Client: How can a small protein grip a site that mixes greasy side chains, which favor burial, with charged ones, which need water or a partner? The target is a pyridoxamine 5'-phosphate oxidase family protein from unclassified Chloroflexota.

Target sequence: MLDKLYDQVVACLAAHRTCVISVASPEGGQAALVRYRNRGLEVDCLLPRWSDVVYYLQQDPRVSLVVQEEEGRLRWLRGWGLAQIVSRPDWDGWALGNNAGATLQDLYVVVRVVLRRVDLLDEEQGWGVLGTWERSKADGA

Starting 70-residue minibinder: MSVTEEFLADLANSPEAIKVFFKNEAKLVEYLKNIDKYSEEQQKLIKRLKRALYKDGDLAQAAEIFKKLQ

Modelled complex:
Amino acid sequence: MLDKLYDQVVACLAAHRTCVISVASPEGGQAALVRYRNRGLEVDCLLPRWSDVVYYLQQDPRVSLVVQEEEGRLRWLRGWGLAQIVSRPDWDGWALGNNAGATLQDLYVVVRVVLRRVDLLDEEQGWGVLGTWERSKADGA
Amino acid sequence: MSVTEEFLADLANSPEAIKVFFKNEAKLVEYLKNIDKYSEEQQKLIKRLKRALYKDGDLAQAAEIFKKLQ
Repeated sequence: MLDKLYDQVVACLAAHRTCVISVASPEGGQAALVRYRNRGLEVDCLLPRWSDVVYYLQQDPRVSLVVQEEEGRLRWLRGWGLAQIVSRPDWDGWALGNNAGATLQDLYVVVRVVLRRVDLLDEEQGWGVLGTWERSKADGA
Repeated sequence: MSVTEEFLADLANSPEAIKVFFKNEAKLVEYLKNIDKYSEEQQKLIKRLKRALYKDGDLAQAAEIFKKLQ
């Protein structure tokens, strides 16, 4: 509630609709431009069912996200987290213009990324990383 | 950062390019859903389209392939 960096990160995520998601593979990194919606630091990404990102995240769920500000501002966000395919997505919430939920369900999956670390970069405020948010470690670790 | 990730990040900075990308993605999705209904030549083109959009980040090549599939 009083964590200003957390609020800035969530506000940045909520201000945008697309990001680049990346996952490791034996041939190097695999990446895709995706639509997303966030709830706090849970970022639900809409990916085509055939995407190589969907294939590889099932083998190693560690992923990264990049959200870059549109023209006129040198601010962007880079996050790291764990990905999981959502079993029962709210397809009606994803309606894209005239697309019906049944059509989206046939062609897409929803991948939920729970961010564990986020770097917020704002070149207008200074150079490099403005701040790094990390999920608290469990006690007794 | 990989060349593919840099290309995708640059694409994300253009609202017009984002619209084109997702429109092309929707067309590709329909082709892949019905892949078995296409000829062998068309199937090869659809697979090349997938590579152009998701591995190469080459919207110009994707547009050329769409013209061949019409």

Consultant: Each trial makes substitutions in the binder and is compared with the parent sequence, the best so far. All structures and binding effects are computed, not measured.

Client: Assume Ala12Tyr + Lys50Met + Lys55Tyr were introduced. Is binding predicted to drop?

Consultant: Yes, it is predicted to drop. Neither this variant nor the starting design docks convincingly, so contacts cannot explain why.

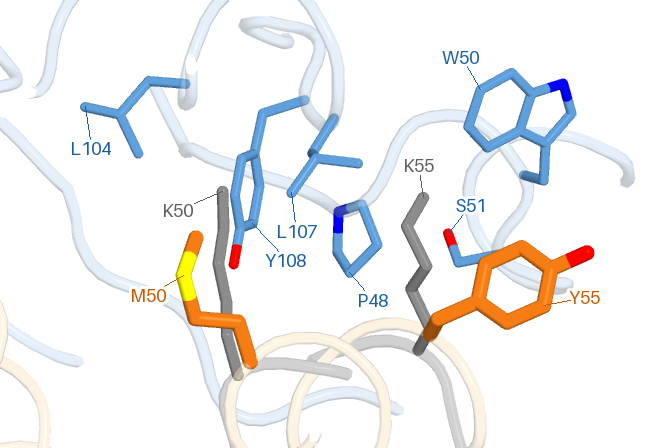
Lys55Tyr and Lys50Met near target Trp50 and Leu107, with old side chains gray, new ones orange and target residues blue. These views use one predicted model apiece and draw its polar contacts as dashes; the text counts only contacts that most of the models share.

Client: Can Leu11Ile + Asn13Lys + Lys33Ala be regarded as beneficial in the predictions?

Consultant: Yes, greatly, and this becomes the parent sequence. A credible complex emerges: in the first helix, Ile11 grazes target Leu33 and Lys13 rests against target Gln68, while Ala33 in the second brushes target Leu107. Removing a charge beside that leucine may help, but no single substitution can take the credit.

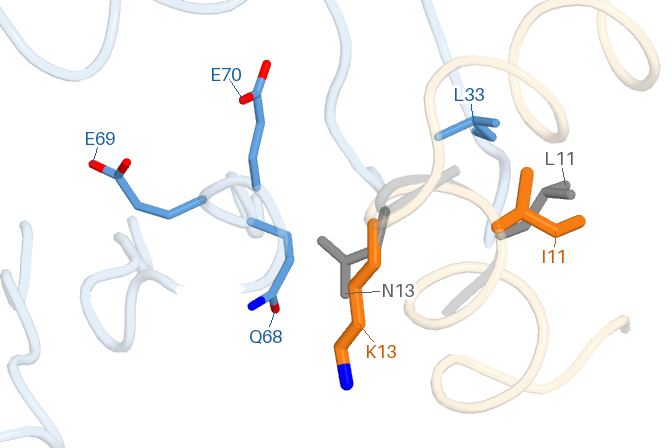
Asn13Lys and Leu11Ile near target Leu33 and Gln68.

Client: Does Ser2Ala + Ala12Asp + Phe21Val render the modelled binder less effective?

Consultant: Yes, far less, with no reliable docking. In the parent sequence, Ser2 meets target Gln30, and Ala12 and Phe21 touch target Leu33, the alanine only lightly. Adding charge and removing a ring beside that leucine could both be costly.

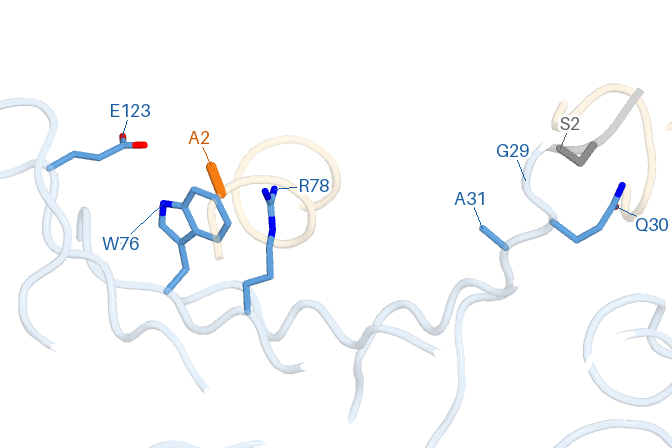
Ser2Ala overlaid near target Gly29 and Gln30.

Client: Does Thr4Ser + Phe7Lys + Leu8Met compromise predicted recognition?

Consultant: No, predicted recognition improves, and all three first-helix substitutions carry forward. Ser4 hydrogen-bonds to the backbone of target Ala31, where threonine had no lasting contact. Flexible Met8 keeps leucine's contacts with target Val20, Ala31 and Ala32 and adds Leu33. Position 7 makes no consistent contact either way. Closer fitting to the target's strands may explain the joint gain.

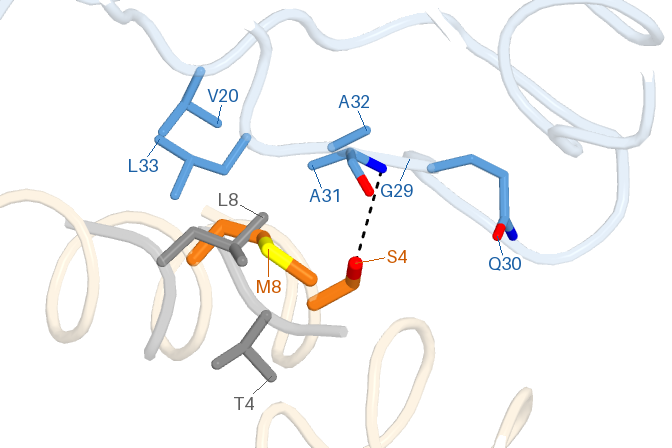
Leu8Met and Thr4Ser beside target Val20, Ala31 and Leu33.

Client: Does Ser2Gly + Ala12Asp + Phe22Leu make the computed association less stable?

Consultant: Yes, much less, and the docking becomes uncertain. Binder Ser2 had hydrogen-bonded to the backbone of target Gly29, and Phe22 had covered target Thr18, Leu33, Val34 and Arg35. Both variants containing Ala12Asp fare badly, though it is never tested alone.

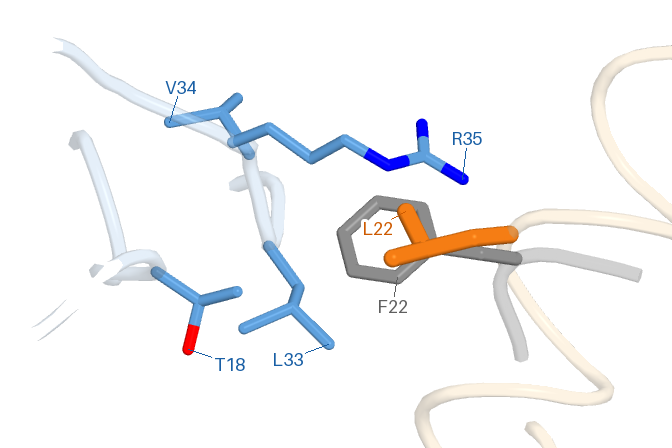
Phe22Leu overlaid near target Thr18, Leu33, Val34 and Arg35.

Client: Assume Val29Ile were introduced. Is binding predicted to drop?

Consultant: Yes, it is predicted to drop. Valine in the second helix nestles among target Pro48, Trp50, Leu107 and Tyr108; isoleucine retains only the last two. One extra carbon apparently spoils a close fit.

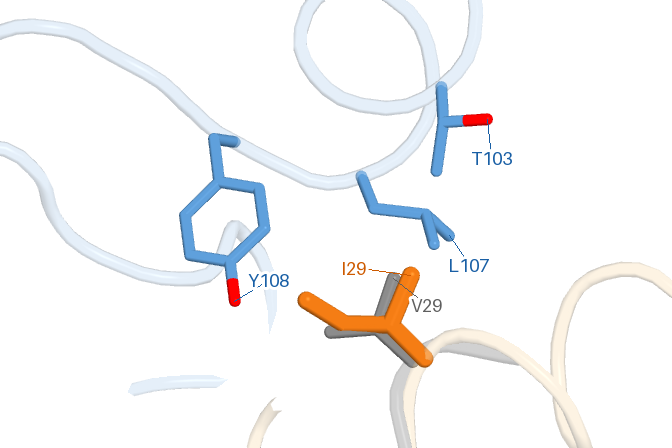
Val29Ile beside target Leu107 and Tyr108.

Client: Can Leu28Phe + Val29Phe + Lys50Asn be considered beneficial in the predictions?

Consultant: No, it is strongly detrimental there, leaving no trustworthy complex. All three original side chains touch target Trp50. Two new rings may crowd it, while asparagine lacks lysine's long carbon chain.

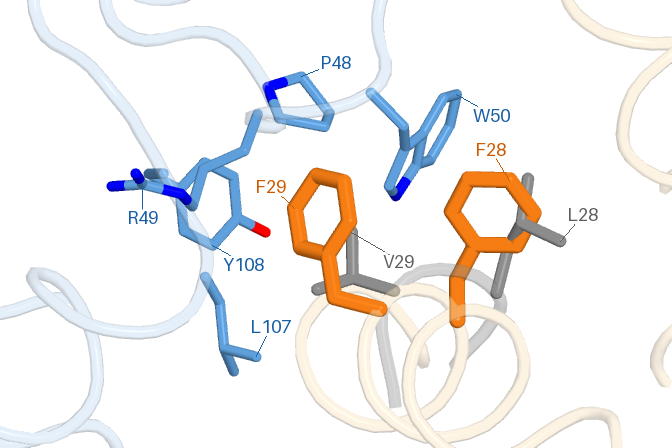
Val29Phe and Leu28Phe overlaid near target Pro48 and Trp50.

Client: Does Glu25Arg + Val29Ala + Lys50Leu render the modelled binder less effective?

Consultant: Yes, far less, with its placement unresolved. Binder Glu25 had formed a salt bridge with target Arg35, which arginine would probably repel. Alanine may also underfill valine's niche, and the Lys50 contact with target Trp50 is at risk.

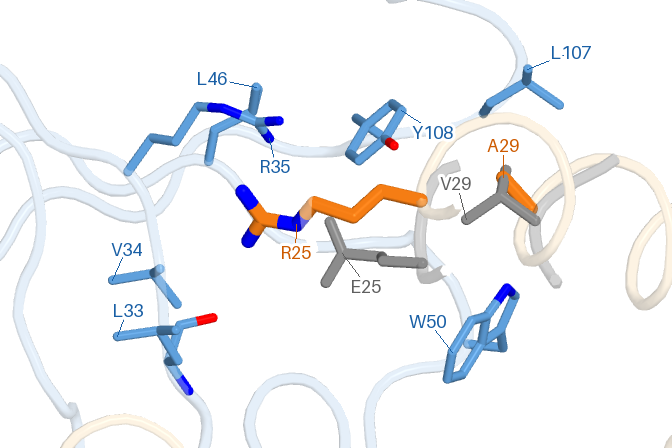
Glu25Arg and Val29Ala overlaid near target Arg35 and Trp50.

Client: Does Ala26Glu + Tyr54Lys + Lys55Leu compromise predicted recognition?

Consultant: Yes, severely, despite new salt bridges from Glu26 to target Arg35 and from Lys54 to target Asp52. Lysine still touches target Trp50, but without tyrosine's ring. Leu55 forfeits the old salt bridge to target Asp52 and hydrogen bond to target Gln30. The new pairs apparently cannot compensate.

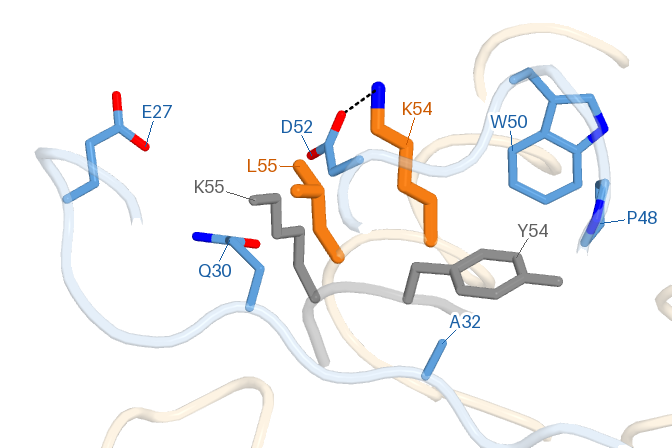
Tyr54Lys and Lys55Leu near target Gln30, Trp50 and Asp52.

Client: Does Leu32Phe + Ala33Val + Lys50Leu make the computed association less stable?

Consultant: Yes, far less, and no dependable arrangement remains. Binder Leu32 and Lys50 had flanked target Trp50, with Ala33 skimming target Leu107. Shape may matter more here than added hydrophobicity.

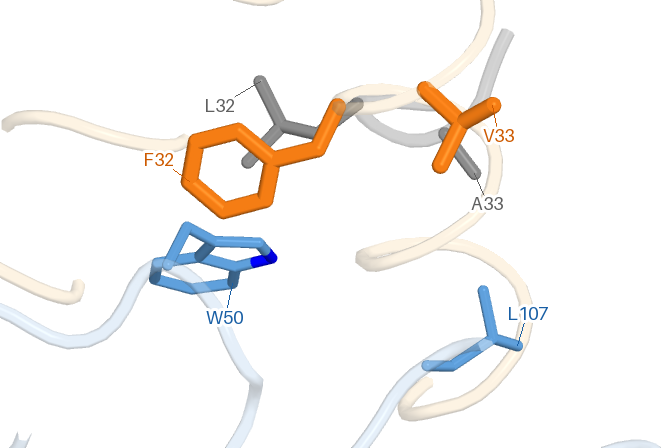
Leu32Phe and Ala33Val overlaid near target Trp50 and Leu107.

Client: Assume Ala9Phe + Pro15Arg + Tyr54Leu were introduced. Is binding predicted to drop?

Consultant: Yes, it is predicted to drop sharply. Phe9 engages target Val20 and Val66, and Arg15 hydrogen-bonds to the backbone of target Glu70, a residue proline had leaned against. But Leu54 leaves target Trp50 for Pro48 and Leu107, the binder shifts, and its Ser2 and Ser4 lose their hydrogen bonds. Those losses may outweigh the gains.

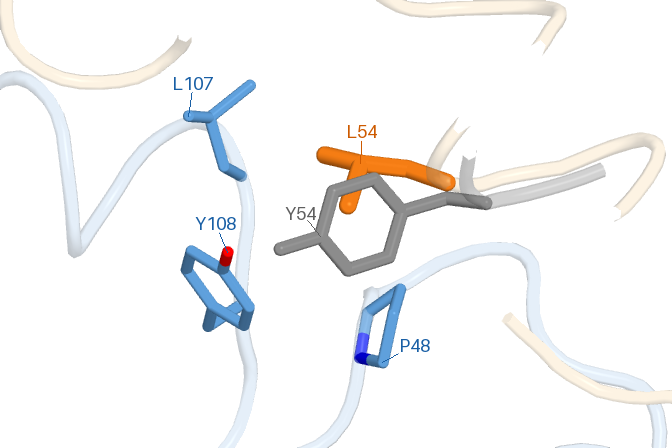
Tyr54Leu beside target Pro48 and Leu107.

Client: Can Phe21Asn + Glu25Phe + Leu28Val be regarded as beneficial in the predictions?

Consultant: No, it is highly detrimental there, and the binding mode becomes doubtful. The second helix puts a polar group where a ring met target Leu33, removes the charge paired with target Arg35, and shortens a side chain touching target Trp50. Any could contribute.

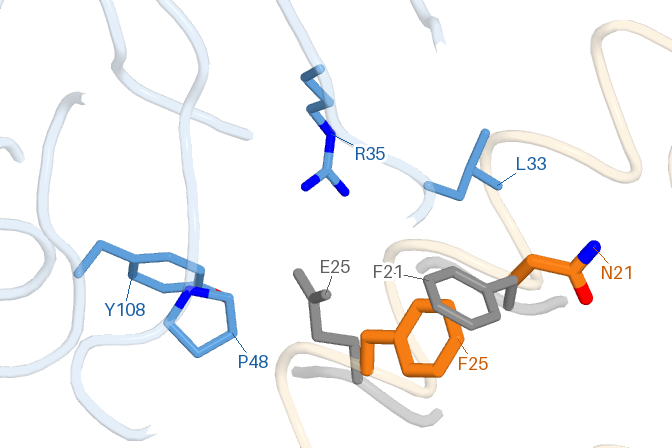
Glu25Phe and Phe21Asn overlaid near target Leu33 and Arg35.

Client: Does Val29Ile + Leu32Gln + Lys50Ile render the modelled binder less effective?

Consultant: Yes, far less, without a convincing complex. All three positions had contacted target Trp50. Val29Ile alone cost less, so polar glutamine, branched Ile50 or both probably add harm.

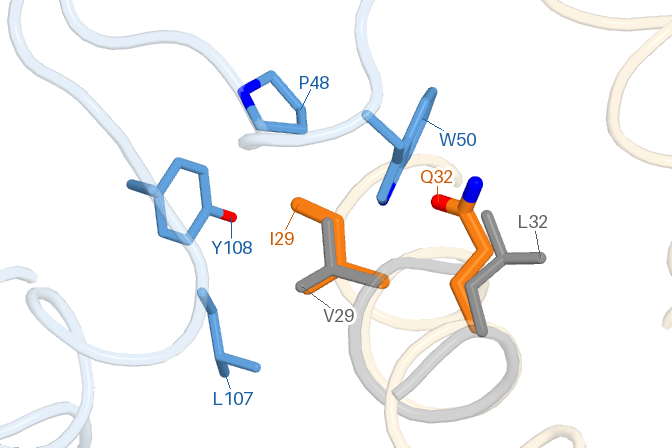
Val29Ile and Leu32Gln overlaid near target Trp50 and Leu107.

Client: Does Tyr54Val compromise predicted recognition?

Consultant: Yes, severely: this substitution alone leaves the docking unreliable. Tyrosine in the third helix lies against target Trp50. Its broad ring seems important, consistent with the poor variants carrying lysine or leucine there.

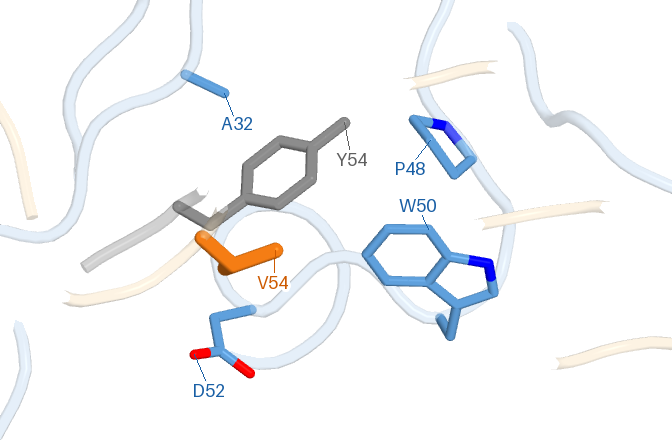
Tyr54Val overlaid near target Trp50 and Asp52.

Client: Does Glu5Leu + Phe21Tyr + Glu25Gln make the computed association less stable?

Consultant: Yes, less stable. Leu5 gains contact with target Val20 but loses glutamate's hydrogen bond to target Ser22. Gln25 still touches target Pro48 but cannot form the salt bridge with Arg35. Tyr21 keeps its contact with target Leu33, while Met8 loses its own. The missing polar pairings are plausible causes.

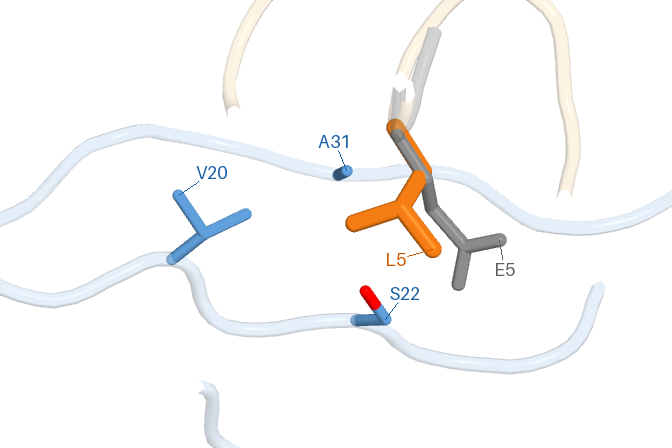
Glu5Leu near target Val20, Ser22 and Ala31.

Client: Assume Ser2Asn + Met8Gln + Pro15Asn were introduced. Is binding predicted to drop?

Consultant: Yes, a steep drop is predicted, with no clear placement. Ser2 had met target Gly29, and Pro15 target Glu70. Glutamine puts an amide on methionine's nonpolar patch around target Val20 and Leu33, probably a poor match.

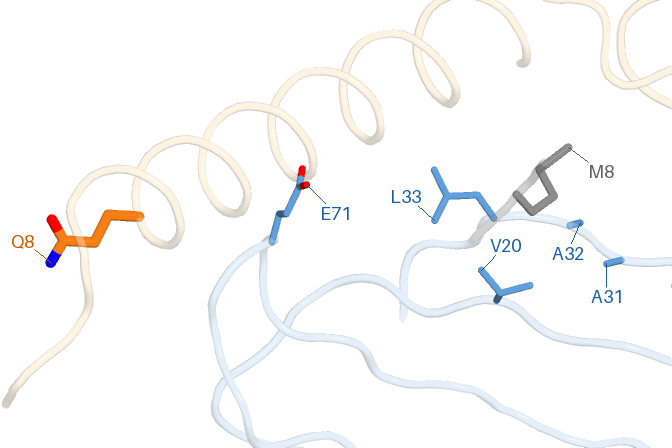
Met8Gln overlaid near target Val20, Ala31 and Leu33.

Client: Can Ala9Ile be considered beneficial in the predictions?

Consultant: Yes, it is predicted to be beneficial and is retained. Alanine in the first helix only grazed target Val20 and Gln68; isoleucine sits against Val20 and Val66, probably filling spare hydrophobic space. Binder Glu5 also gains a salt bridge with target Arg78, although Ile18 loses contact with target Leu33. Phenylalanine reached the same valines, so its variant may have suffered from its bulk or its companion substitutions.

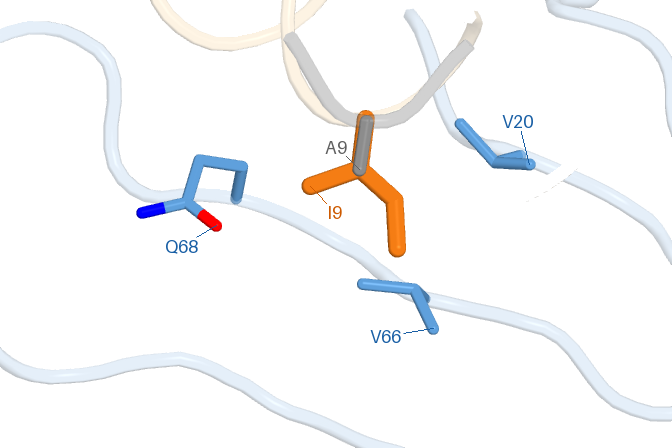
Ala9Ile beside target Val20, Val66 and Gln68.

Client: Which design is best overall?

Consultant: That one, with a confidently modelled interface and far better predicted binding than the start. It carries Thr4Ser + Phe7Lys + Leu8Met + Ala9Ile + Leu11Ile + Asn13Lys + Lys33Ala.

Final sequence: MSVSEEKMIDIAKSPEAIKVFFKNEAKLVEYLANIDKYSEEQQKLIKRLKRALYKDGDLAQAAEIFKKLQ

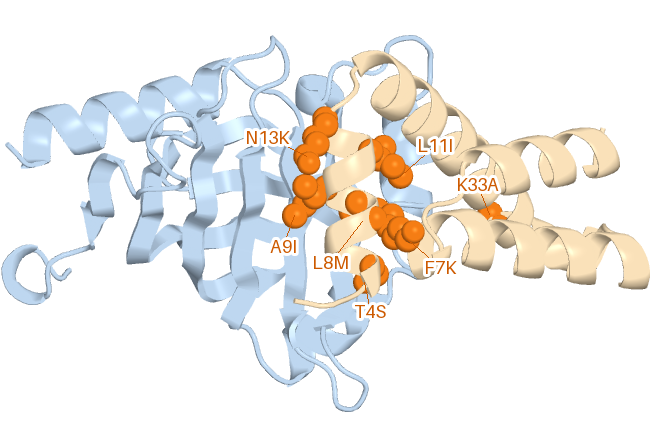
The final complex, with the target pale blue, the binder pale orange and side chains differing from the start as orange spheres.

Client: What does this target want from a binder?

Consultant: The predictions favor two fitted hydrophobic patches. On the target's strands, binder Met8 and Ile9 cover the area around Val20, with aromatic Phe21 and Phe22 against Leu33. Around target Trp50, they favor binder Tyr54's ring, compact Val29, Leu28, Leu32 and the long chain of Lys50.

Polar partners complete the modelled interface: binder Ser4 with the backbone of target Ala31, Glu5 with target Ser22 and Arg78, Glu25 with target Arg35, and Lys55 with target Gln30 and Asp52.

The clearest predicted things to avoid are enlarging binder Val29 and shrinking Tyr54. Evidence from combined substitutions also argues against aspartate at binder position 12, polar groups at 8 or 32, and giving up the existing salt bridges.